The target is a bacterial DUF4242 domain-containing protein, or possibly one domain of it: MPTFMIVRDIPGASAMTEEQASQTVAMSEGTLTAMRGEGKDIAQERSFVVGDNIFCVYNASSAELIHEHSKRTGIPLTSVREVAGEIQHDTSGY

Our starting binder is a nanobody, numbered sequentially along its chain: QVQLVETGGGLVQPGGSLRLSCAASGFDEELGMFGWARQVPGKGLEWVSYIFFGGVPLYQDSVKGRFTISRDNAKSTVYLQMNSLKPEDTAVYYCATNDVDDEDYKWKTSWGQGTQVTVSS

The two are predicted to dock like this:
């Protein structure tokens, strides 16, 4: 299944309270759950909040599902790019 | 062609209240995020508050506890209740929304024409 890197420009993203972040997460996952119930292959893998941005890694059968999720939740989506691969160092001797 | 019309601005004394409204029309899709930004005289544009389609509102620190954003999705309208207004809140307030064009998947921001809020003794 393809992997996508998503950038979301959200002013004040790093200033969300724990409660606000939890409610946003619940809304987003509720929408993903509904989409999977419709037979759509999409899941959040990991997200990072950095300054006024959220960087998300999703697995989805197409980029159109990423756009649909953004539209249904109203969470901005500044860019969607397919991940070409992962690079991992061996840091075990560090 | 999203059109945003702001109303509710005006002149108020410090400590007063105003309620801004922003109605959206002329769009083919549901609008995702609504928000308010302001242009303070002699400064740049800054975000004040925004709210996702079914989500939790967020606020700039300088307005937390004084301003409340809410949204009526059935009317495609967002409101900003502004209480305990200070002279530094004097600005042109713009409504904004983000949406995706279904044909090319590009995000775009639509802006209203603005409404003047003046807080002065």
């Amino acid at each position: 299944m393809p992997t996508f890197m998503i950038v979301r420009d959200i002013p004040g993203a790093s200033a969300m309270t724990e409660e606000q972040a939890s409610q946003t997460v619940a809304m987003s996952e509720g929408t993903l759950t509904a989409m999977r119930g419709e037979g759509k292959d999409i899941a959040q893998e990991r997200s990072f909040v950095v300054g006024d941005n959220i960087f998300c890694v999703y697995n989805a059968s197409s980029a159109e599902l990423i756009h649909e999720h953004s539209k249904r939740t109203g969470i901005p989506l500044t860019s969607v790019r397919e991940v070409a691969g992962e690079i991992q160092h061996d840091t075990s001797g560090y | 062609q999203v059109q945003l019309v702001e109303t509710g601005g005006g002149l108020v004394q410090p400590g007063g209240s105003l309620r801004l409204s922003c109605a959206a029309s002329g769009f083919d899709e549901e609008l995702g995020m609504f928000g308010w930004a302001r242009q303070v005289p002699g400064k740049g544009l800054e975000w004040v508050s925004y709210i996702f389609f079914g989500g939790v509102p967020l606020y700039q620190d300088s307005v937390k506890g004084r301003f409340t954003i809410s949204r009526d999705n059935a009317k495609s309208t967002v409101y900003l209740q502004m209480n305990s207004l200070k002279p530094e809140d004097t600005a042109v307030y713009y409504c904004a929304t983000n949406d995706v064009d279904d044909e090319d998947y590009k995000w775009k921001t639509s802006w209203g024409q603005g409404t003047q809020v003046t807080v002065s003794s």

Every structure and outcome we discuss is computed, so each verdict comes from a prediction and not from an experiment.

We begin in the binder's CDR2, with Tyr50 to Met and Phe53 to Leu. Introducing this pair is predicted to lower binding to the target. Both mutations give up an aromatic ring, but neither the mutant nor the starting design is placed on the target with confidence, so contacts cannot tell us why. The starting design remains our baseline, the best design so far.

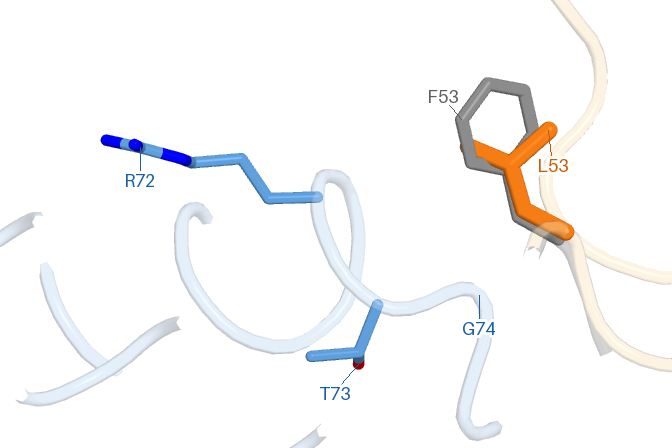
Binder Phe53 to Leu near target Arg72, Thr73 and Gly74, with the old side chain gray, the new one orange and the target's residues blue. In every panel, a dashed line is a polar contact in that particular model; the text goes by what most predictions agree on, which may be fewer bonds.

Now take Met33 to Ala, in CDR1. This may render the binder less potent than the baseline, according to the prediction. A long, flexible, hydrophobic side chain shrinks to a methyl group, but again we have no reliable complex in which to see the consequences. We keep the methionine.

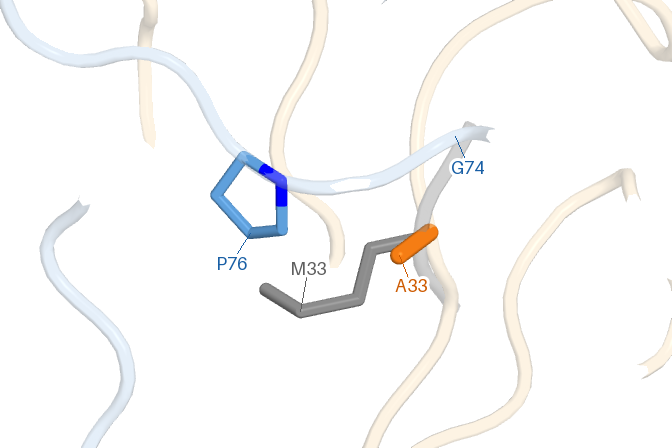
Binder Met33 to Ala, with target Gly74 and Pro76.

Next come Leu58 to Ile in CDR2 and Thr109 to Arg in CDR3. If these go ahead, the baseline is predicted to be outperformed. We now have a pose we can read: Ile58 rests against the target's Gly12 and Met16, and Arg109 lies against the target's Pro11. Both offer nonpolar surface to this stretch, arginine through the carbon stem beneath its charge. We cannot divide the credit, and both enter the baseline.

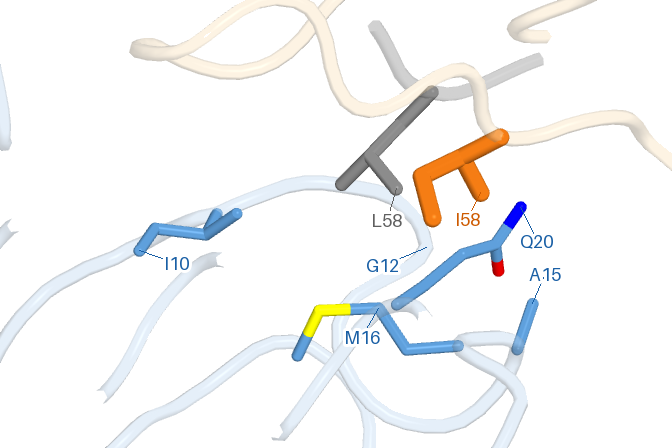
Binder Leu58 to Ile, with target Ile10, Gly12, Ala15, Met16 and Gln20.

With Gly54 to Phe, in CDR2, the binder is expected to bind much more tightly. The glycine makes no lasting contact, whereas the new ring packs against the target's Thr24, Met27 and Ile75. The binder's Phe52 also reaches Ile75, although its Phe53 leaves target Met27 and its Arg109 leaves target Pro11. The likely explanation is that a large aromatic side chain covers a hydrophobic patch that glycine cannot reach. We carry Phe54 forward.

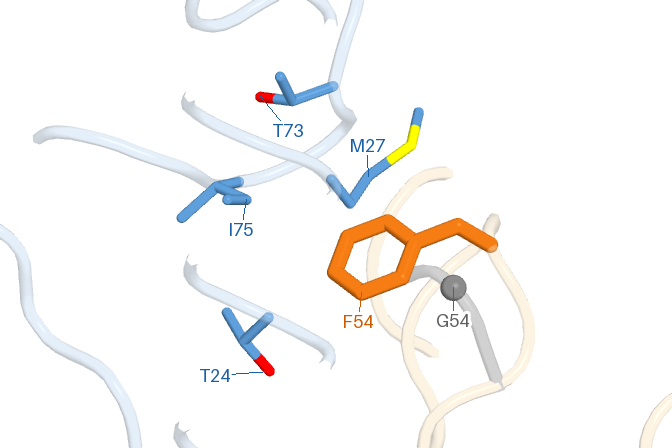
Binder Gly54 to Phe, with target Thr24, Met27, Thr73 and Ile75.

Predicted binding, given Asn98 to Leu in CDR3, stays about level. Either side chain sits against the target's Pro76. Nearby, the binder's Trp107 picks up target Ile75 while its Phe52 lets go of it. That looks like an even trade, with nothing evident gained by making position 98 hydrophobic, so the baseline keeps Asn98.

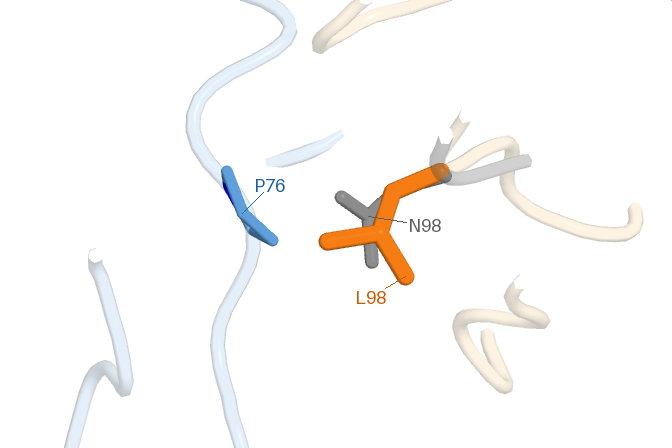
Binder Asn98 to Leu, with target Pro76.

Introducing Val100 to Tyr, also in CDR3, is predicted to raise binding. Both residues lean on the target's Lys71, but a tyrosine ring can offer a broader face to the lysine's long side chain, which may be the advantage. The binder's Phe52 also gains a contact with target Thr24. Tyr100 joins the baseline.

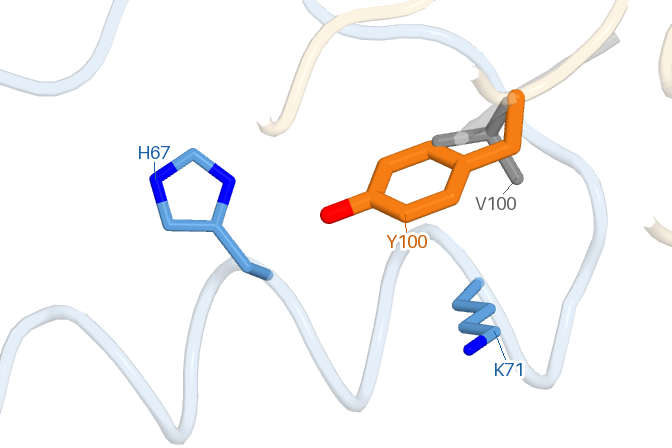
Binder Val100 to Tyr, with target His67 and Lys71.

Consider Tyr59 to Ile in CDR2 together with Trp107 to Phe in CDR3. In the prediction, these render the binder far less potent. Position 59 only grazes the target's Ala15 either way. Trp107, however, hydrogen-bonds to the target's Ser70 and lies across its Gly74, Pro76 and Leu77. Phenylalanine is smaller and has no ring NH to donate, so it merely packs against Ser70 and Pro76. The binder's Phe52 also loses target Thr24 and Ile75, and its Lys64 loses a hydrogen bond to the backbone of target Ala15. I suspect the tryptophan, although the pair does not isolate it. We keep neither mutation.

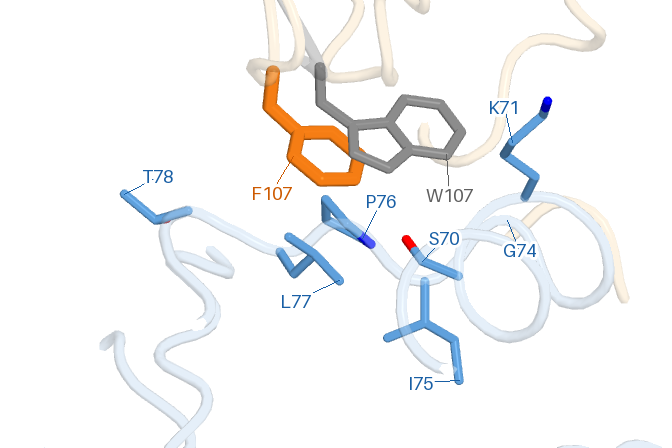
Binder Trp107 to Phe, with target residues including Ser70, Gly74, Pro76 and Leu77.

Back in CDR2, we have Phe53 to Asp and Phe54 to Val. If these go ahead, the baseline is predicted to be by far the better binder. Position 53 just brushes the target's Thr73 and Gly74 before and after. Val54 still touches target Met27 but falls short of Thr24 and Ile75. The binder's Met33 and Tyr50 gain contacts around target Ile10 and Pro11, while its Trp47, Phe52 and Ile58 each lose some packing. Uncovering the hydrophobic patch is a plausible cause, though the new negative charge could contribute. The baseline stands.

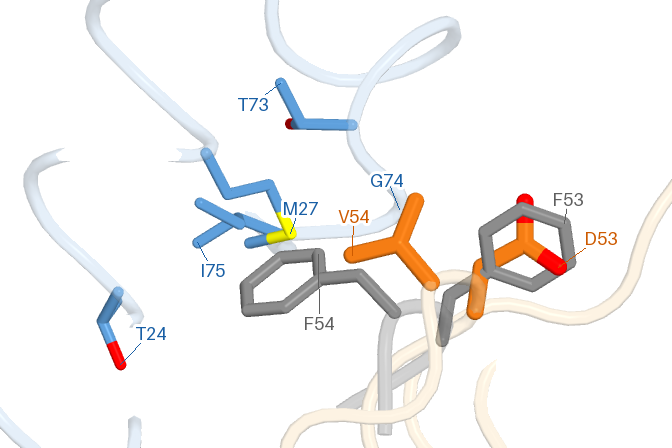
Binder Phe54 to Val and Phe53 to Asp, with target Thr24, Met27, Thr73, Gly74 and Ile75.

With Phe53 to Ala on its own, the binder is expected to bind more tightly. Alanine skims the target's Thr73 and Gly74 just as phenylalanine does, so the contacts do not explain the gain. We can infer that the ring is dispensable in this baseline. The leucine and aspartate we saw here each came with another mutation, so they tell us little about this position alone. We adopt Ala53.

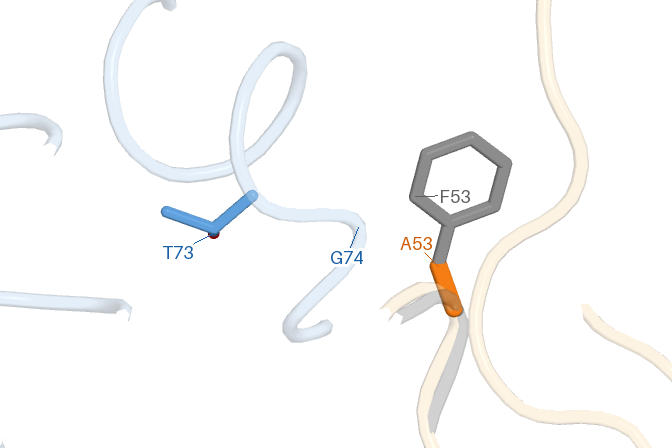
Binder Phe53 to Ala, with target Thr73 and Gly74.

Predicted binding, given Leu31 to Lys in CDR1, drops. The leucine has no consistent contact with the target, and the lysine hardly reaches its Gly74. The losses are elsewhere: the binder's Glu29 gives up a salt bridge to target Lys71, its Phe52 leaves target Thr24, and its Tyr105 leaves target His67. Perhaps leucine helps shape the loop, or the added positive charge disturbs that salt bridge. Leu31 stays.

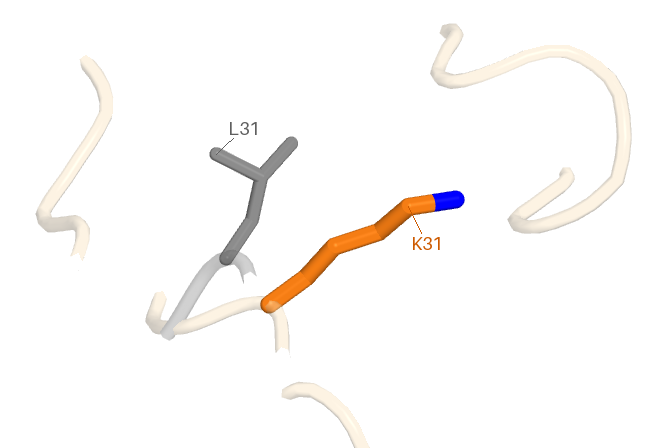
Binder Leu31 to Lys, with no target residue close enough to be drawn.

Introducing Glu103 to Asp, in CDR3, is predicted to leave binding essentially intact. The side chain shortens by one carbon and keeps its charge, and neither version engages the target steadily. That fits a position outside the interface, and the baseline retains Glu103.

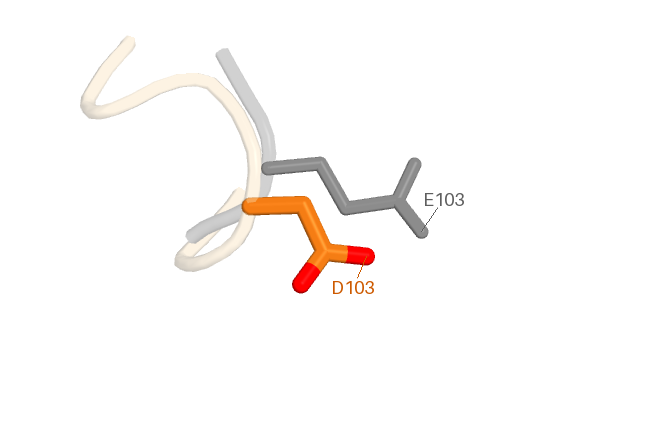
Binder Glu103 to Asp, with no target residue near enough to show.

Pro57 to Ala, in CDR2, may render the binder less potent, the prediction tells us. The backbone at this position hydrogen-bonds to the target's Gln20 with either residue. Yet the binder's Phe52 loses target Thr24, and its Tyr105 loses target His67. Proline restricts the backbone, so its value may lie in holding the loop in a useful shape. We keep it.

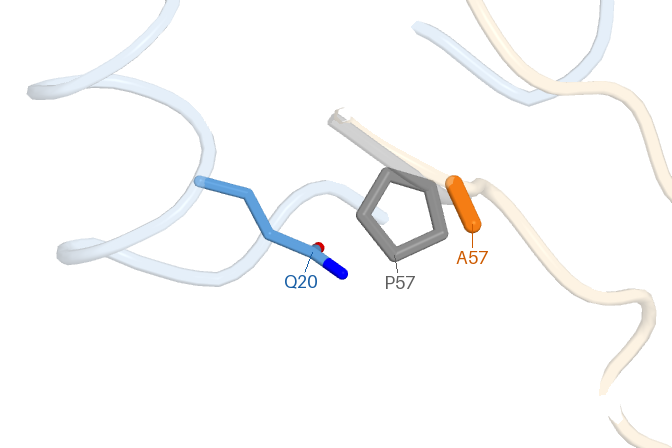
Binder Pro57 to Ala, with target Gln20.

If Phe52 to Leu goes ahead, again in CDR2, the baseline is predicted to be much the better binder. The phenylalanine nestles among the target's Ile10, Met16, Thr24 and Ile75, which come from separate stretches of the chain. Leucine manages only a glancing contact with Thr24. Being hydrophobic is apparently not enough here, and the site seems to need the ring's size and shape. Phe52 stays.

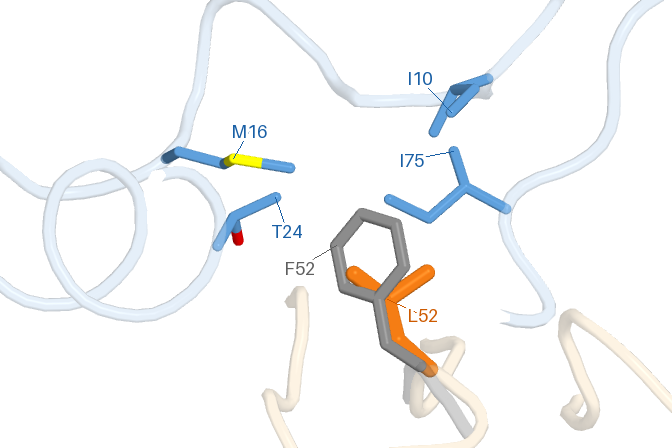
Binder Phe52 to Leu, with target Ile10, Met16, Thr24 and Ile75.

With Pro57 to Ala and Ile58 to Leu together, the binder is expected to bind less tightly. The backbone hydrogen bond to target Gln20 survives, and Leu58 meets target Gly12 and Met16 as isoleucine does. But the binder's framework residue Trp47 loses target Ala15, and its Phe52 again loses target Thr24. Since Ala57 alone is already unfavorable, we cannot assign a separate cost to the leucine. The baseline is unchanged.

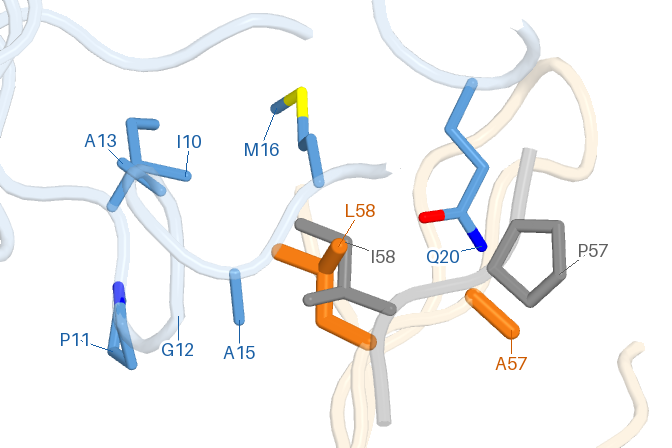
Binder Ile58 to Leu and Pro57 to Ala, with target residues including Gly12, Met16 and Gln20.

Predicted binding, given Val56 to Ser in CDR2 and Tyr100 to Gly in CDR3, drops sharply. In the baseline, Val56 packs against the target's Gln20 and Gln23, and Tyr100 against its Lys71. The mutant can no longer be placed confidently at all. Stripping packing surface from both loops may be responsible, and glycine could loosen CDR3 as well, but we cannot separate the mutations. We discard both.

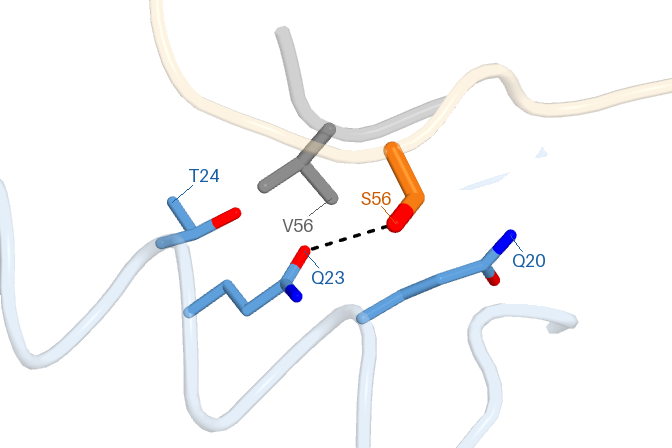
Binder Val56 to Ser, with target Gln20, Gln23 and Thr24.

Introducing Tyr50 to Phe in CDR2 and Tyr105 to Leu in CDR3 is predicted to raise binding. Phe50 keeps the packing against target Pro11 without the hydroxyl. Tyr105 rests on target His67, whereas Leu105 only brushes His67 and target Leu77. The binder's Tyr100 now packs against His67 and hydrogen-bonds to it, and its Lys106 reaches target Thr78, although its Glu29 loses the salt bridge to target Lys71. The smaller residue at 105 may make room for Tyr100, but neither mutation is tested alone. Both enter the baseline.

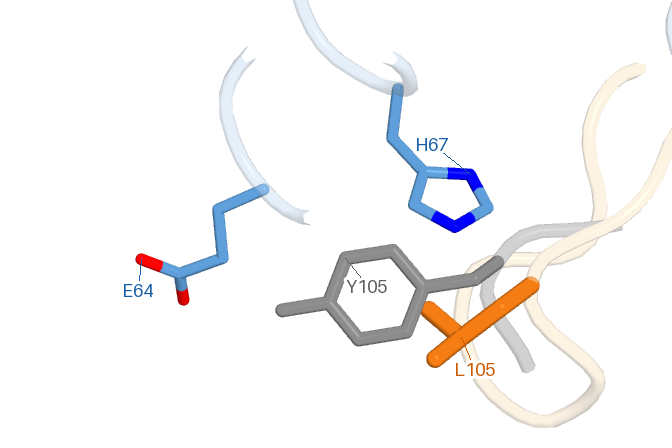
Binder Tyr105 to Leu, with target Glu64 and His67.

Gly32 to Ala in CDR1, with Phe50 to Leu in CDR2, renders the binder far less potent in the prediction. Ala32 loses the glycine's faint contact with target Gly74, while Leu50 still touches target Pro11. The binder's Lys64 gains a hydrogen bond to the backbone of target Ala15, but its Met33, Trp47 and Phe52 lose target Ile10, Ala15 and Thr24, respectively. The added methyl may distort CDR1, or the missing ring may leave its neighbors unsupported. We keep neither mutation.

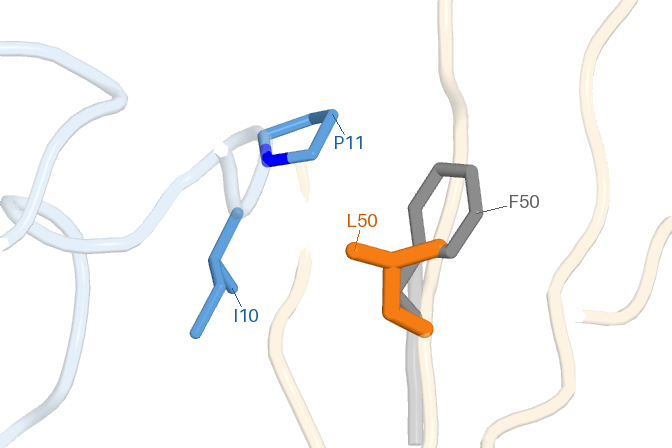
Binder Phe50 to Leu, with target Ile10 and Pro11.

Our best design therefore carries Tyr50 to Phe, Phe53 to Ala, Gly54 to Phe, Leu58 to Ile, Val100 to Tyr, Tyr105 to Leu and Thr109 to Arg. It is predicted to bind far better than the starting design, with a confidently modelled interface.

Here is its sequence: QVQLVETGGGLVQPGGSLRLSCAASGFDEELGMFGWARQVPGKGLEWVSFIFAFGVPIYQDSVKGRFTISRDNAKSTVYLQMNSLKPEDTAVYYCATNDYDDEDLKWKRSWGQGTQVTVSS

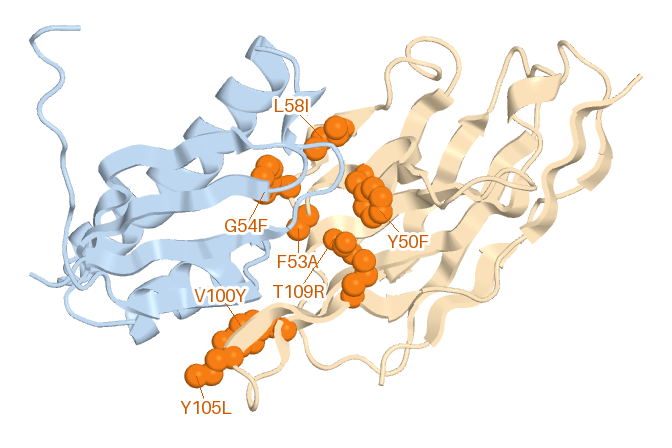
The whole final complex, with the target pale blue, the binder pale orange and the side chains that differ from the start as orange spheres.

So what does this target want from a binder? Above all, the predictions favor aromatic rings at binder positions 52 and 54, covering the hydrophobic surface around the target's Ile10, Thr24, Met27 and Ile75. Beside them, the binder's Val56, Pro57 and Ile58 meet the stretch from target Gly12 to Gln23, while its Met33, Trp47 and Phe50 supply nonpolar packing around target Ile10 and Pro11.

In CDR3, the predictions favor large rings that can also hydrogen-bond: Tyr100 against the target's His67 and Lys71, and Trp107 against its Ser70, Pro76 and Leu77, with a backbone hydrogen bond to Leu77 as well. The final model also pairs binder Asp102 with target Lys71 and binder Arg109 with target Asp9, though neither salt bridge is tested on its own.

The predictions prefer alanine to phenylalanine at binder position 53, and tolerate leucine at 98 and aspartate at 103. They argue against shrinking the binder's Phe52 or Phe54, trading its Pro57 for alanine, or putting lysine at 31. Less directly, because the evidence comes from paired mutations, they also caution against cutting back its Phe50, Val56, Tyr100 or Trp107, or enlarging its Gly32.